Engineering an antibody Fv against Anaerotruncus acylphosphatase

The target, an acylphosphatase from Anaerotruncus: MQKIRWYVLVSGRVQDVGFRFFSRCLALLGGLTGWVRNRPDGRVELEIQGPQDRVNTFLRRMKKGTRRVQVETVETEPRETLPNEKHFIVRYDDI

The starting Fv: VH: EVQLVESGGGLVQPGGSLRLSCAASGFTFKLYDMHWVRQAPGKGLEWVSAIIVGDGKTYYADSVKGRFTISRDNSKNTLYLQMNSLRAEDTAVYYCARHLFFGVIRGGHGDVWGQGTLVTVSS VL: DIQMTQSPSSLSASVGDRVTITCQASQDVDSELNWYQQKPGKAPKLLIYDAKHLQTGVPSRFSGSGSGTDFTFTISSLQPEDIATYYCQQLYDSRWTFGQGTKVEIK

The predicted pose of the binder on its target:
């Protein structure tokens, strides 16, 4: 099955509200790989890889958010897929 | 800069065939879904066909299904539309368009359209 | 397929007027809806993406709102250069569909 990969930049009420955990749960449900981390400017960035229908479902569910997670903008850029990526990793902020 | 340039339009008789090309530049063509949209003279926009990167699936409007074939050559950064069994109602300007799922990061453009190529189907 | 119903089909307004165009989808398309401006002899130009976000370089008098099935496009103060036909488009499905278009003219 062919895979696609997106770099994704998310704004809104998305830091310190469980977004990274929410994203990891969505990625696991879809069998998707990649990573997510907070940016210093208050946005969250992620890369997501997998079958197109499952990646699309991930993005649509992520955009709907939760009671605490309120997504305002989602911006994307396609990326080359990474072979042998097995996990979806939460990355923590650098200093 | 992102550019899409359509070519291959012209005058053709009913029942004839024509192949449209769309040359892409300024972006990594192979990573983007691509679409054809047409507009008959004085009419609105009508979606024609799509080719999707992930699964390679192609989609067609019912009005063209079985007659038109969308394809792409990633080594040449070119999208194609093979049009067979042409009818008078296929007369239109044909646009190619690049799809982006939401917005483009870092000041890029979202969906991008070419300037179109005219296909006239007439006796 | 998802049908897009756009209203009105045409309108006339004076320079400086507020112009409102609506678009209704036959089923929920989330916020995956674009608005385009098309001037005669030109390709459509993207103005609003994802229902409400202004494309780079587009004047701030243009705006969009809505989600689900009901969407609104607004020109807060009509200018002479805004004479054009406007289209909504859903992108929820790979099988795109467009509204019928709204022709905007100056009185």
């Amino acid at each position: 099955m062919q895979k696609i990969r997106w770099y994704v930049l998310v704004s809104g009420r998305v830091q310190d509200v469980g977004f990274r955990f929410f994203s990891r749960c969505l990625a696991l449900l879809g069998g998707l790989t990649g990573w997510v981390r907070n940016r210093p400017d208050g946005r969250v960035e992620l890369e997501i890889q997998g079958p197109q229908d499952r990646v699309n479902t991930f993005l649509r569910r992520m955009k709907k958010g939760t009671r605490r997670v309120q997504v305002e903008t989602v911006e994307t850029e396609p990326r080359e897929t990474l072979p042998n990526e097995k996990h979806f990793i939460v990355r923590y902020d650098d200093i | 800069e992102v550019q899409l340039v359509e070519s291959g339009g012209g005058l053709v008789q009913p029942g004839g065939s024509l192949r449209l090309s769309c040359a892409a530049s300024g972006f990594t063509f192979k990573l983007y879904d691509m679409h054809w949209v047409r507009q008959a003279p004085g009419k609105g926009l009508e979606w024609v066909s799509a080719i999707i990167v992930g699964d390679g699936k192609t989609y067609y409007a019912d009005s063209v299904k079985g007659r038109f074939t969308i394809s792409r050559d990633n080594s040449k950064n070119t999208l194609y539309l093979q049009m067979n069994s042409l009818r008078a109602e296929d007369t239109a300007v044909y646009y190619c368009a690049r799809h982006l799922f939401f917005g483009v990061i870092r000041g890029g453009h979202g969906d991008v359209w070419g300037q179109g190529t005219l296909v006239t189907v007439s006796s | 397929d998802i049908q897009m119903t756009q209203s009105p089909s045409s309108l006339s307004a004076s320079v400086g007027d507020r112009v409102t165009i609506t678009c209704q989808a036959s089923q929920d398309v989330d916020s995956e809806l674009n608005w385009y401006q098309q001037k005669p002899g030109k390709a459509p130009k993207l103005l609003i993406y994802d229902a409400k976000h202004l494309q780079t370089g587009v004047p701030s008098r243009f705006s969009g709102s809505g989600s689900g099935t009901d969407f609104t496009f607004t020109i807060s103060s009509l200018q002479p250069e805004d004479i054009a036909t406007y289209y909504c488009q859903q992108l929820y499905d790979s099988r795109w569909t467009f509204g019928q278009g709204t022709k905007v003219e100056i009185k």

Antibody residues carry the prefix H: (heavy chain) or L: (light chain), and target residues carry none. Numbering is sequential along each chain.

The site spanned a helix bearing Q52, L59 and the basic R60, K63 and K64, a strand from E72 to P78, and nearby loops. The light chain supplied most of the salt bridges, while heavy-chain loops packed against both helix and strand. All structures and binding effects were computed rather than measured. Each mutant was made from, and compared with, the best design so far, called the reference.

The first mutant was H:G54H + H:F101Y. The glycine backbone had hydrogen-bonded to Q52, and the phenylalanine had lain against W6, N56, L59 and R60. In the prediction the pair appeared neutral, and it was not kept. The histidine engaged Q2, I4 and Q52, while the tyrosine lost most of the packing, so a gain may have offset a loss.

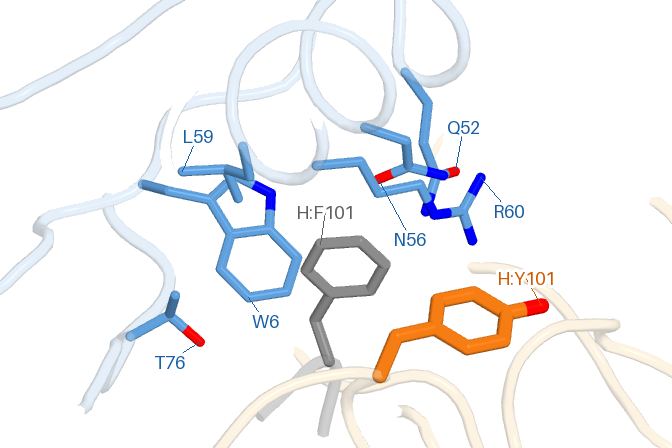
H:F101Y near W6, N56, L59 and R60, with the old side chain gray, the new one orange and target residues blue. Here and below, any dashes link polar atoms that lie close in one sampled model; the text counts only contacts that most of the models share.

H:G54A + H:V104K changed the same glycine and a valine that only grazed E75 and T76. Grafting these onto the reference improved its predicted grip, and the mutant became the new reference. The alanine rested on Q52, while the lysine lay along E75 and formed a backbone hydrogen bond with T76. A positive side chain plausibly suited this acidic strand, though neither mutation was tested alone.

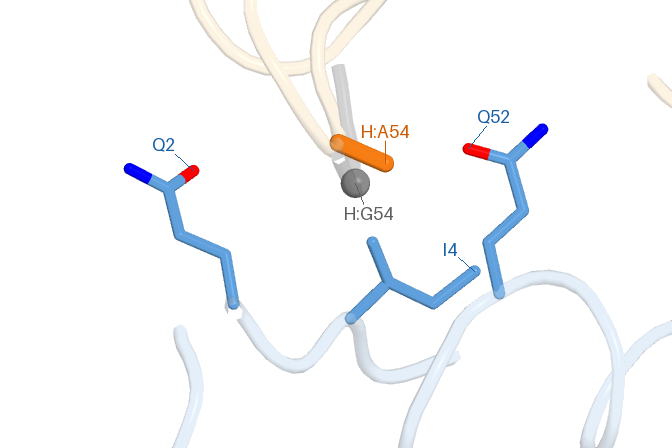
H:G54A beside Q2, I4 and Q52.

H:F101T + H:I105N replaced the ring lying against W6 and the helix, and an isoleucine that now touched E77. The result was far poorer predicted binding. No reliable bound arrangement emerged, perhaps because small polar groups could not replace the lost hydrophobic surface.

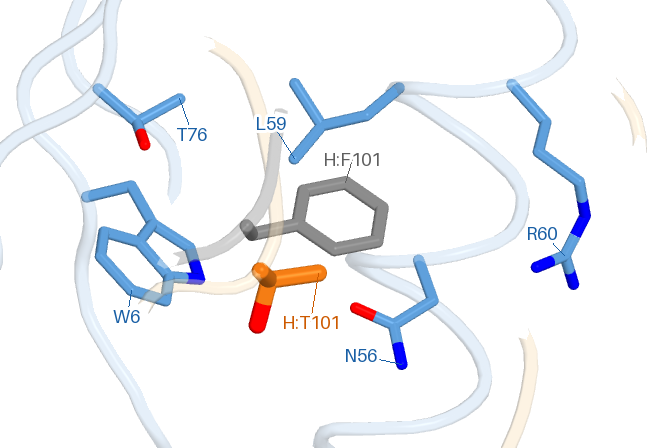
H:F101T with W6, N56, L59 and R60.

H:A54G + L:Y92E removed the alanine on Q52 and a tyrosine that met R60 through packing and a backbone hydrogen bond. Predicted affinity fell sharply, and the Fv could not be placed with confidence. Glycine had been tolerated in the starting design, so suspicion fell mainly on losing the tyrosine.

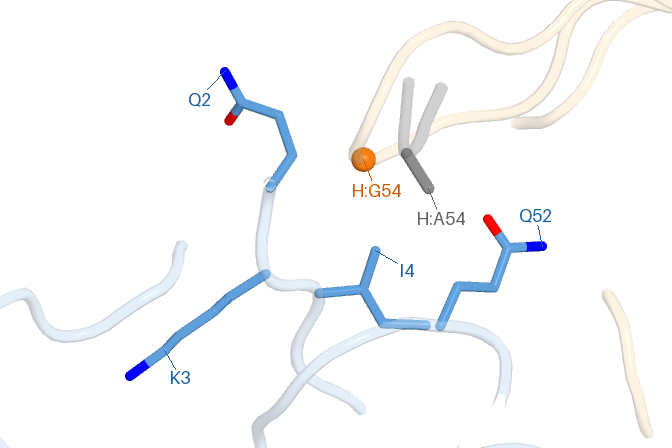
H:A54G near Q2, K3, I4 and Q52.

H:A54G + H:K104R paired the same reversion with a change to the lysine on E75 and T76. The modelled interface bound worse. Arginine made backbone bonds to V74 and T76, but packing on E75 and Q52 was lost, and H:F101 slipped off L59. Keeping the positive charge was apparently not enough to preserve the fit.

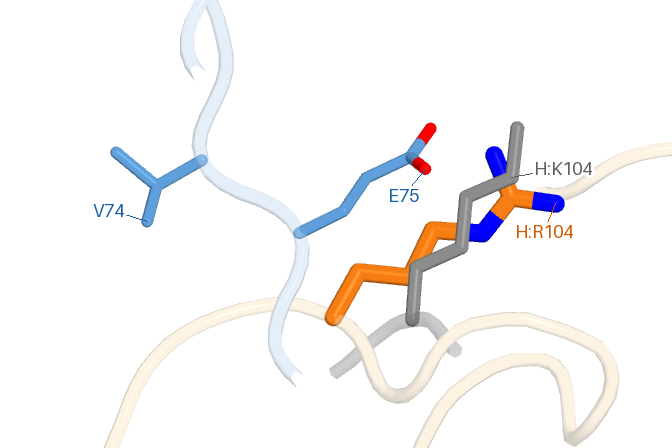
H:K104R alongside V74 and E75.

L:D50S + L:Y92K altered an aspartate salt-bridged to K63 and the tyrosine on R60. The pair appeared to compromise predicted binding severely, leaving no dependable complex. Removing an acid and adding a base probably made the light chain a poor match for the positive helix.

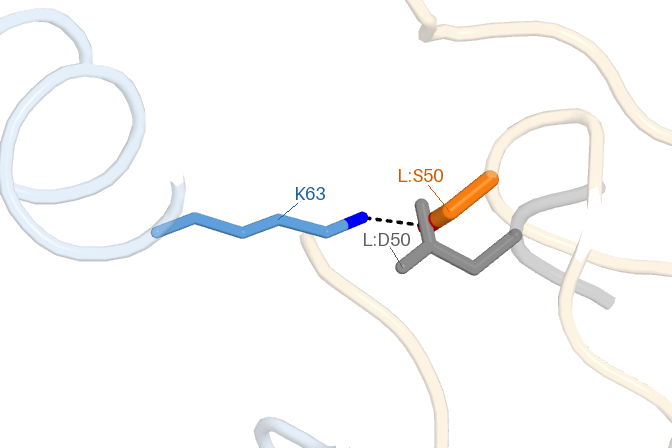
L:D50S with K63.

H:L31T + L:Y92D changed a leucine resting on P78 and R79, and again the tyrosine on R60. These greatly loosened the predicted grip, and the binding geometry became uncertain. All three charged replacements of L:Y92 had now accompanied large losses, suggesting that its ring mattered, although each came with a second mutation.

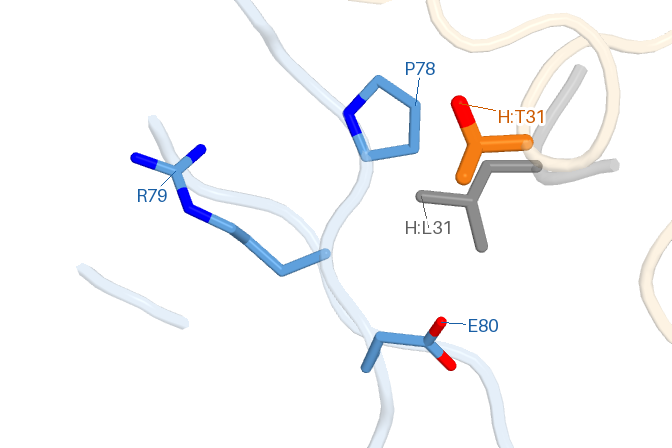
H:L31T, superimposed on the reference pose, near P78, R79 and E80.

H:L31E + H:K104Q replaced that leucine on P78 and R79 and the lysine on E75. The outcome was poorer computed binding. The glutamate sat near the like-charged E80, whose salt bridge to H:K30 disappeared, and the glutamine scarcely reached the strand. Both changes made the Fv more negative opposite an acidic surface, a likely cause.

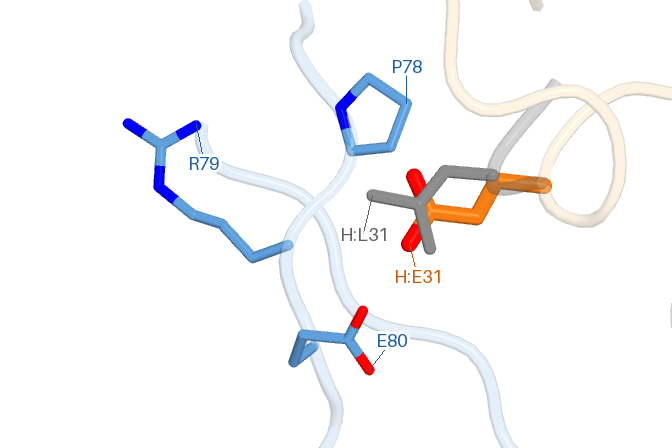
H:L31E beside P78, R79 and E80.

H:L100G + L:S31L removed a leucine touching W6 and a serine hydrogen-bonded to K63. Expected affinity dropped steeply, with no trustworthy placement on the target. Glycine may have made the heavy-chain loop too flexible, and a leucine side chain could not hydrogen-bond to K63.

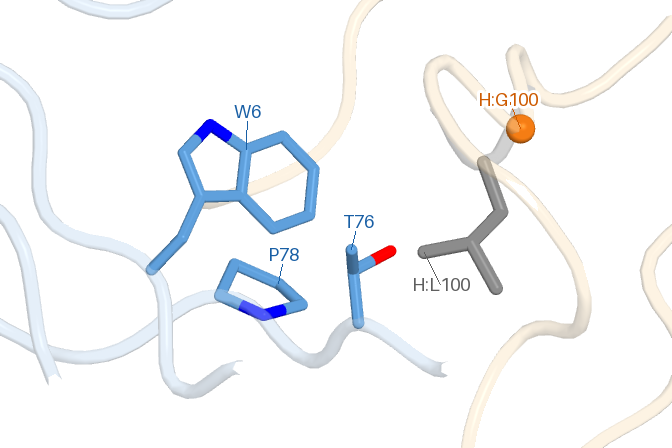
H:L100G near W6, T76 and P78.

H:I52R + H:R106L changed an isoleucine that brushed Q52 and an arginine lying on Y7 and L9. This mutant was predicted to bind better and became the reference. H:R52 packed against Q52 and formed a salt bridge with D53, while H:D33 gained a hydrogen bond to Q52. H:L106 kept the old packing and added E77 and a backbone bond to T76. Either set of contacts could have produced the gain.

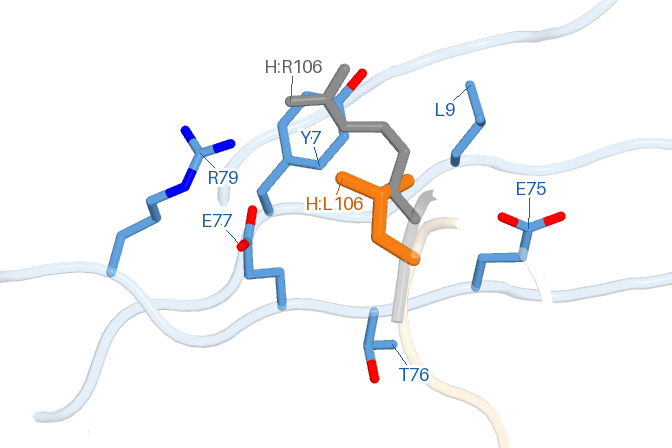
H:R106L among Y7, L9, T76 and E77.

H:L31K + H:G107H replaced the leucine on P78 and R79 and a glycine whose backbone bonded to E75. The computed effect appeared neutral, and the reference stood. The lysine paired with E80 as H:K30 let go, in effect trading one salt bridge for another. The histidine found no lasting partner.

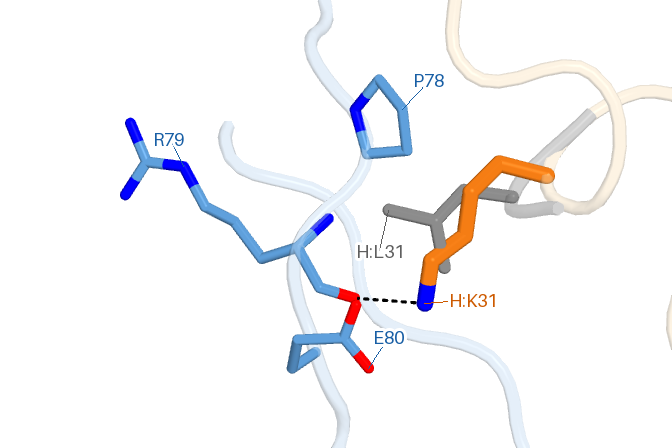
H:L31K with P78, R79 and E80.

H:A54Y + L:E32Q changed the alanine against Q2 and Q52 and a glutamate salt-bridged to R60. Introducing them weakened the modelled grip greatly. The tyrosine spread over Q2, K3, I4, P51 and Q52, but H:D33 lost its bond to Q52, and the glutamine held R60 by only a hydrogen bond. The missing charge, or crowding by the ring, may have outweighed the added contact.

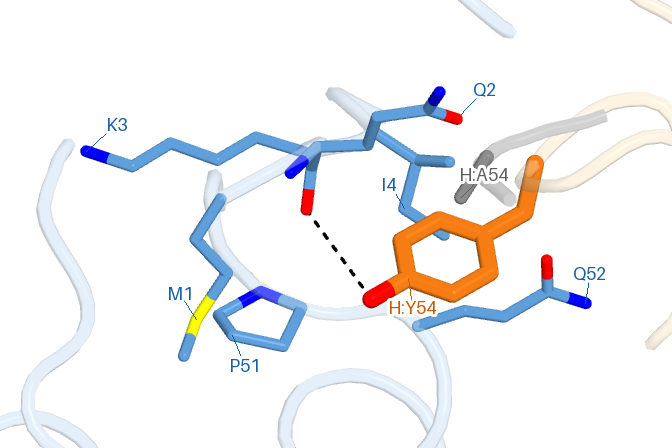
H:A54Y near Q2, K3, I4, P51 and Q52.

H:V53P + H:H99F altered a valine that skimmed I4 and Q52 and a histidine with no persistent target contact. The result was improved predicted binding, and both were carried forward. Neither new residue gained a contact, and H:A54 lost its hold on Q52, so the contacts did not explain the gain. An effect on loop shape was one possibility.

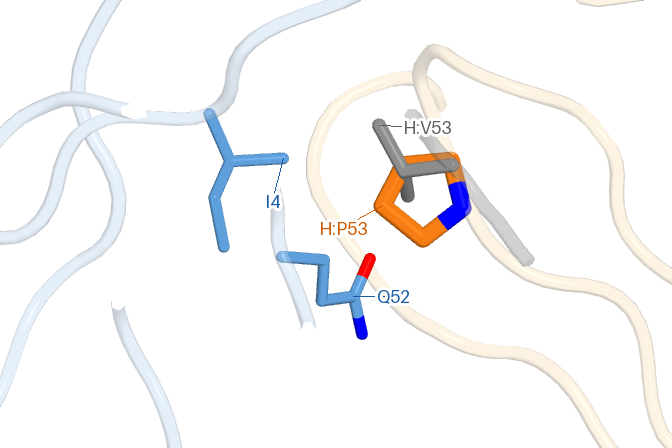
H:V53P beside I4 and Q52.

H:P53R + H:I105V changed two marginal residues, the proline near I4 and Q52 and the isoleucine now near T76. Predicted affinity held steady, and neither mutation was kept. The arginine reached I4 and the R79 backbone to no evident net benefit, while the valine remained peripheral.

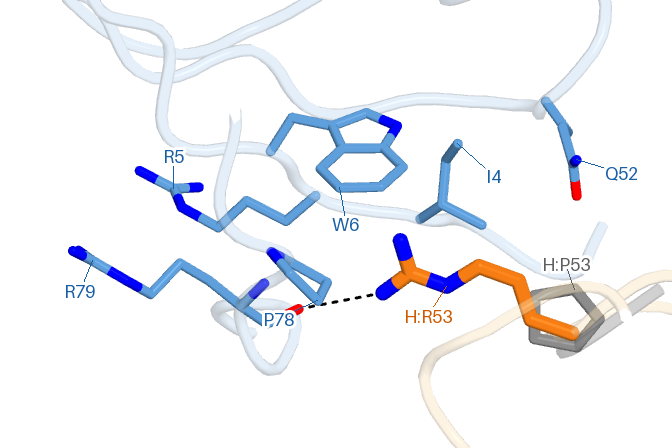
H:P53R with I4, Q52 and R79.

H:P53F + L:D30I replaced that lightly engaged proline and an aspartate salt-bridged to K64. The modelled interface bound far worse. Although the phenylalanine settled against I4 and Q52, the K64 bridge vanished, and K63 lost contact with L:S31 and H:F102. A weaker hold on the basic helix seemed the likelier cause.

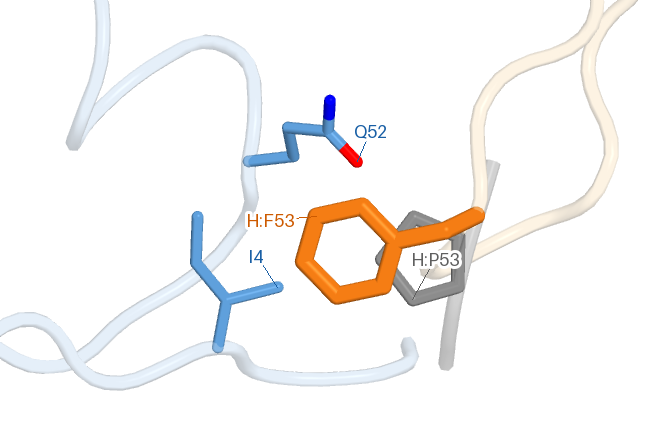
H:P53F near I4 and Q52.

H:Y32L + H:G103V changed a tyrosine on P78 and a glycine just reaching V74. In the prediction, the pair appeared to compromise binding. The leucine touched W6 and P78, and the valine V74 and T76, so the contacts gave no explanation. The loop may have needed the backbone freedom of glycine.

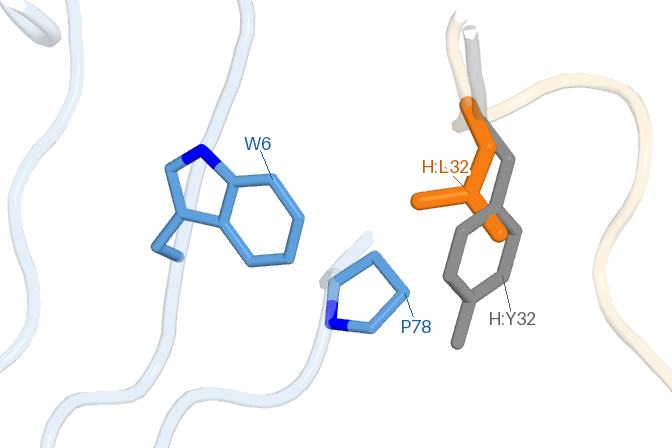
H:Y32L with W6 and P78.

H:R52K + H:D55K replaced the arginine engaging Q52 and D53 and an aspartate resting on Q2. They loosened the predicted grip drastically. H:K52 kept both partners and H:K55 drew back from Q2, changes too small to account clearly for so large a loss.

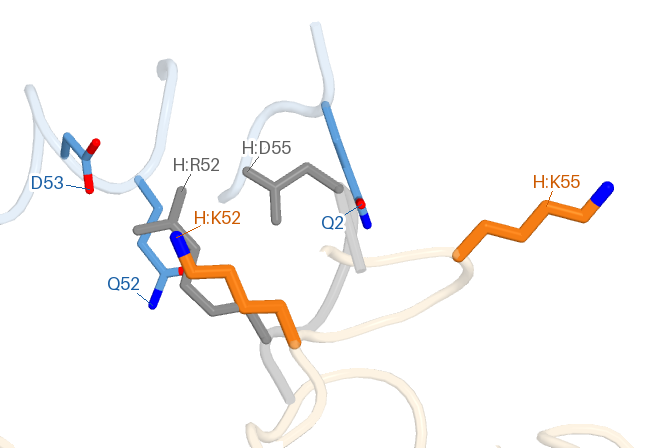
H:R52K + H:D55K near Q2, Q52 and D53.

The best design therefore carried H:I52R + H:V53P + H:G54A + H:H99F + H:V104K + H:R106L. Its interface was modelled with confidence, and it was predicted to bind far better than the starting Fv.

Its sequence: VH: EVQLVESGGGLVQPGGSLRLSCAASGFTFKLYDMHWVRQAPGKGLEWVSAIRPADGKTYYADSVKGRFTISRDNSKNTLYLQMNSLRAEDTAVYYCARFLFFGKILGGHGDVWGQGTLVTVSS VL: DIQMTQSPSSLSASVGDRVTITCQASQDVDSELNWYQQKPGKAPKLLIYDAKHLQTGVPSRFSGSGSGTDFTFTISSLQPEDIATYYCQQLYDSRWTFGQGTKVEIK

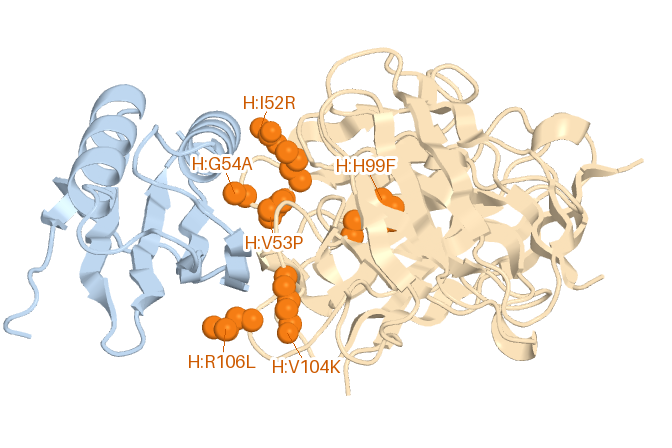
The whole final complex, with the target pale blue, the Fv pale orange and side chains that differ from the start as orange spheres.

On the helix, the predictions favored acids at L:D30, L:E32 and L:D50 facing K64, R60 and K63 respectively, a small polar residue at L:S31, and aromatic rings at H:F101, H:F102 and L:Y92. Along the acidic strand they favored backbone hydrogen bonds from a positive H:K104 and a hydrophobic H:L106, with a lysine available for E80. Near Q52 and D53 they favored H:R52, a small H:A54 and an acidic H:D55, while H:P53 and H:F99 helped as a pair without new contacts.

Because mutations came in pairs, these individual preferences remained inferences. The changes to avoid appeared to be removing those light-chain acids, placing a charge at L:Y92 or an acid beside E80, shrinking H:L100 or H:F101, and enlarging H:G103. Extra contact alone did not reliably improve predicted binding.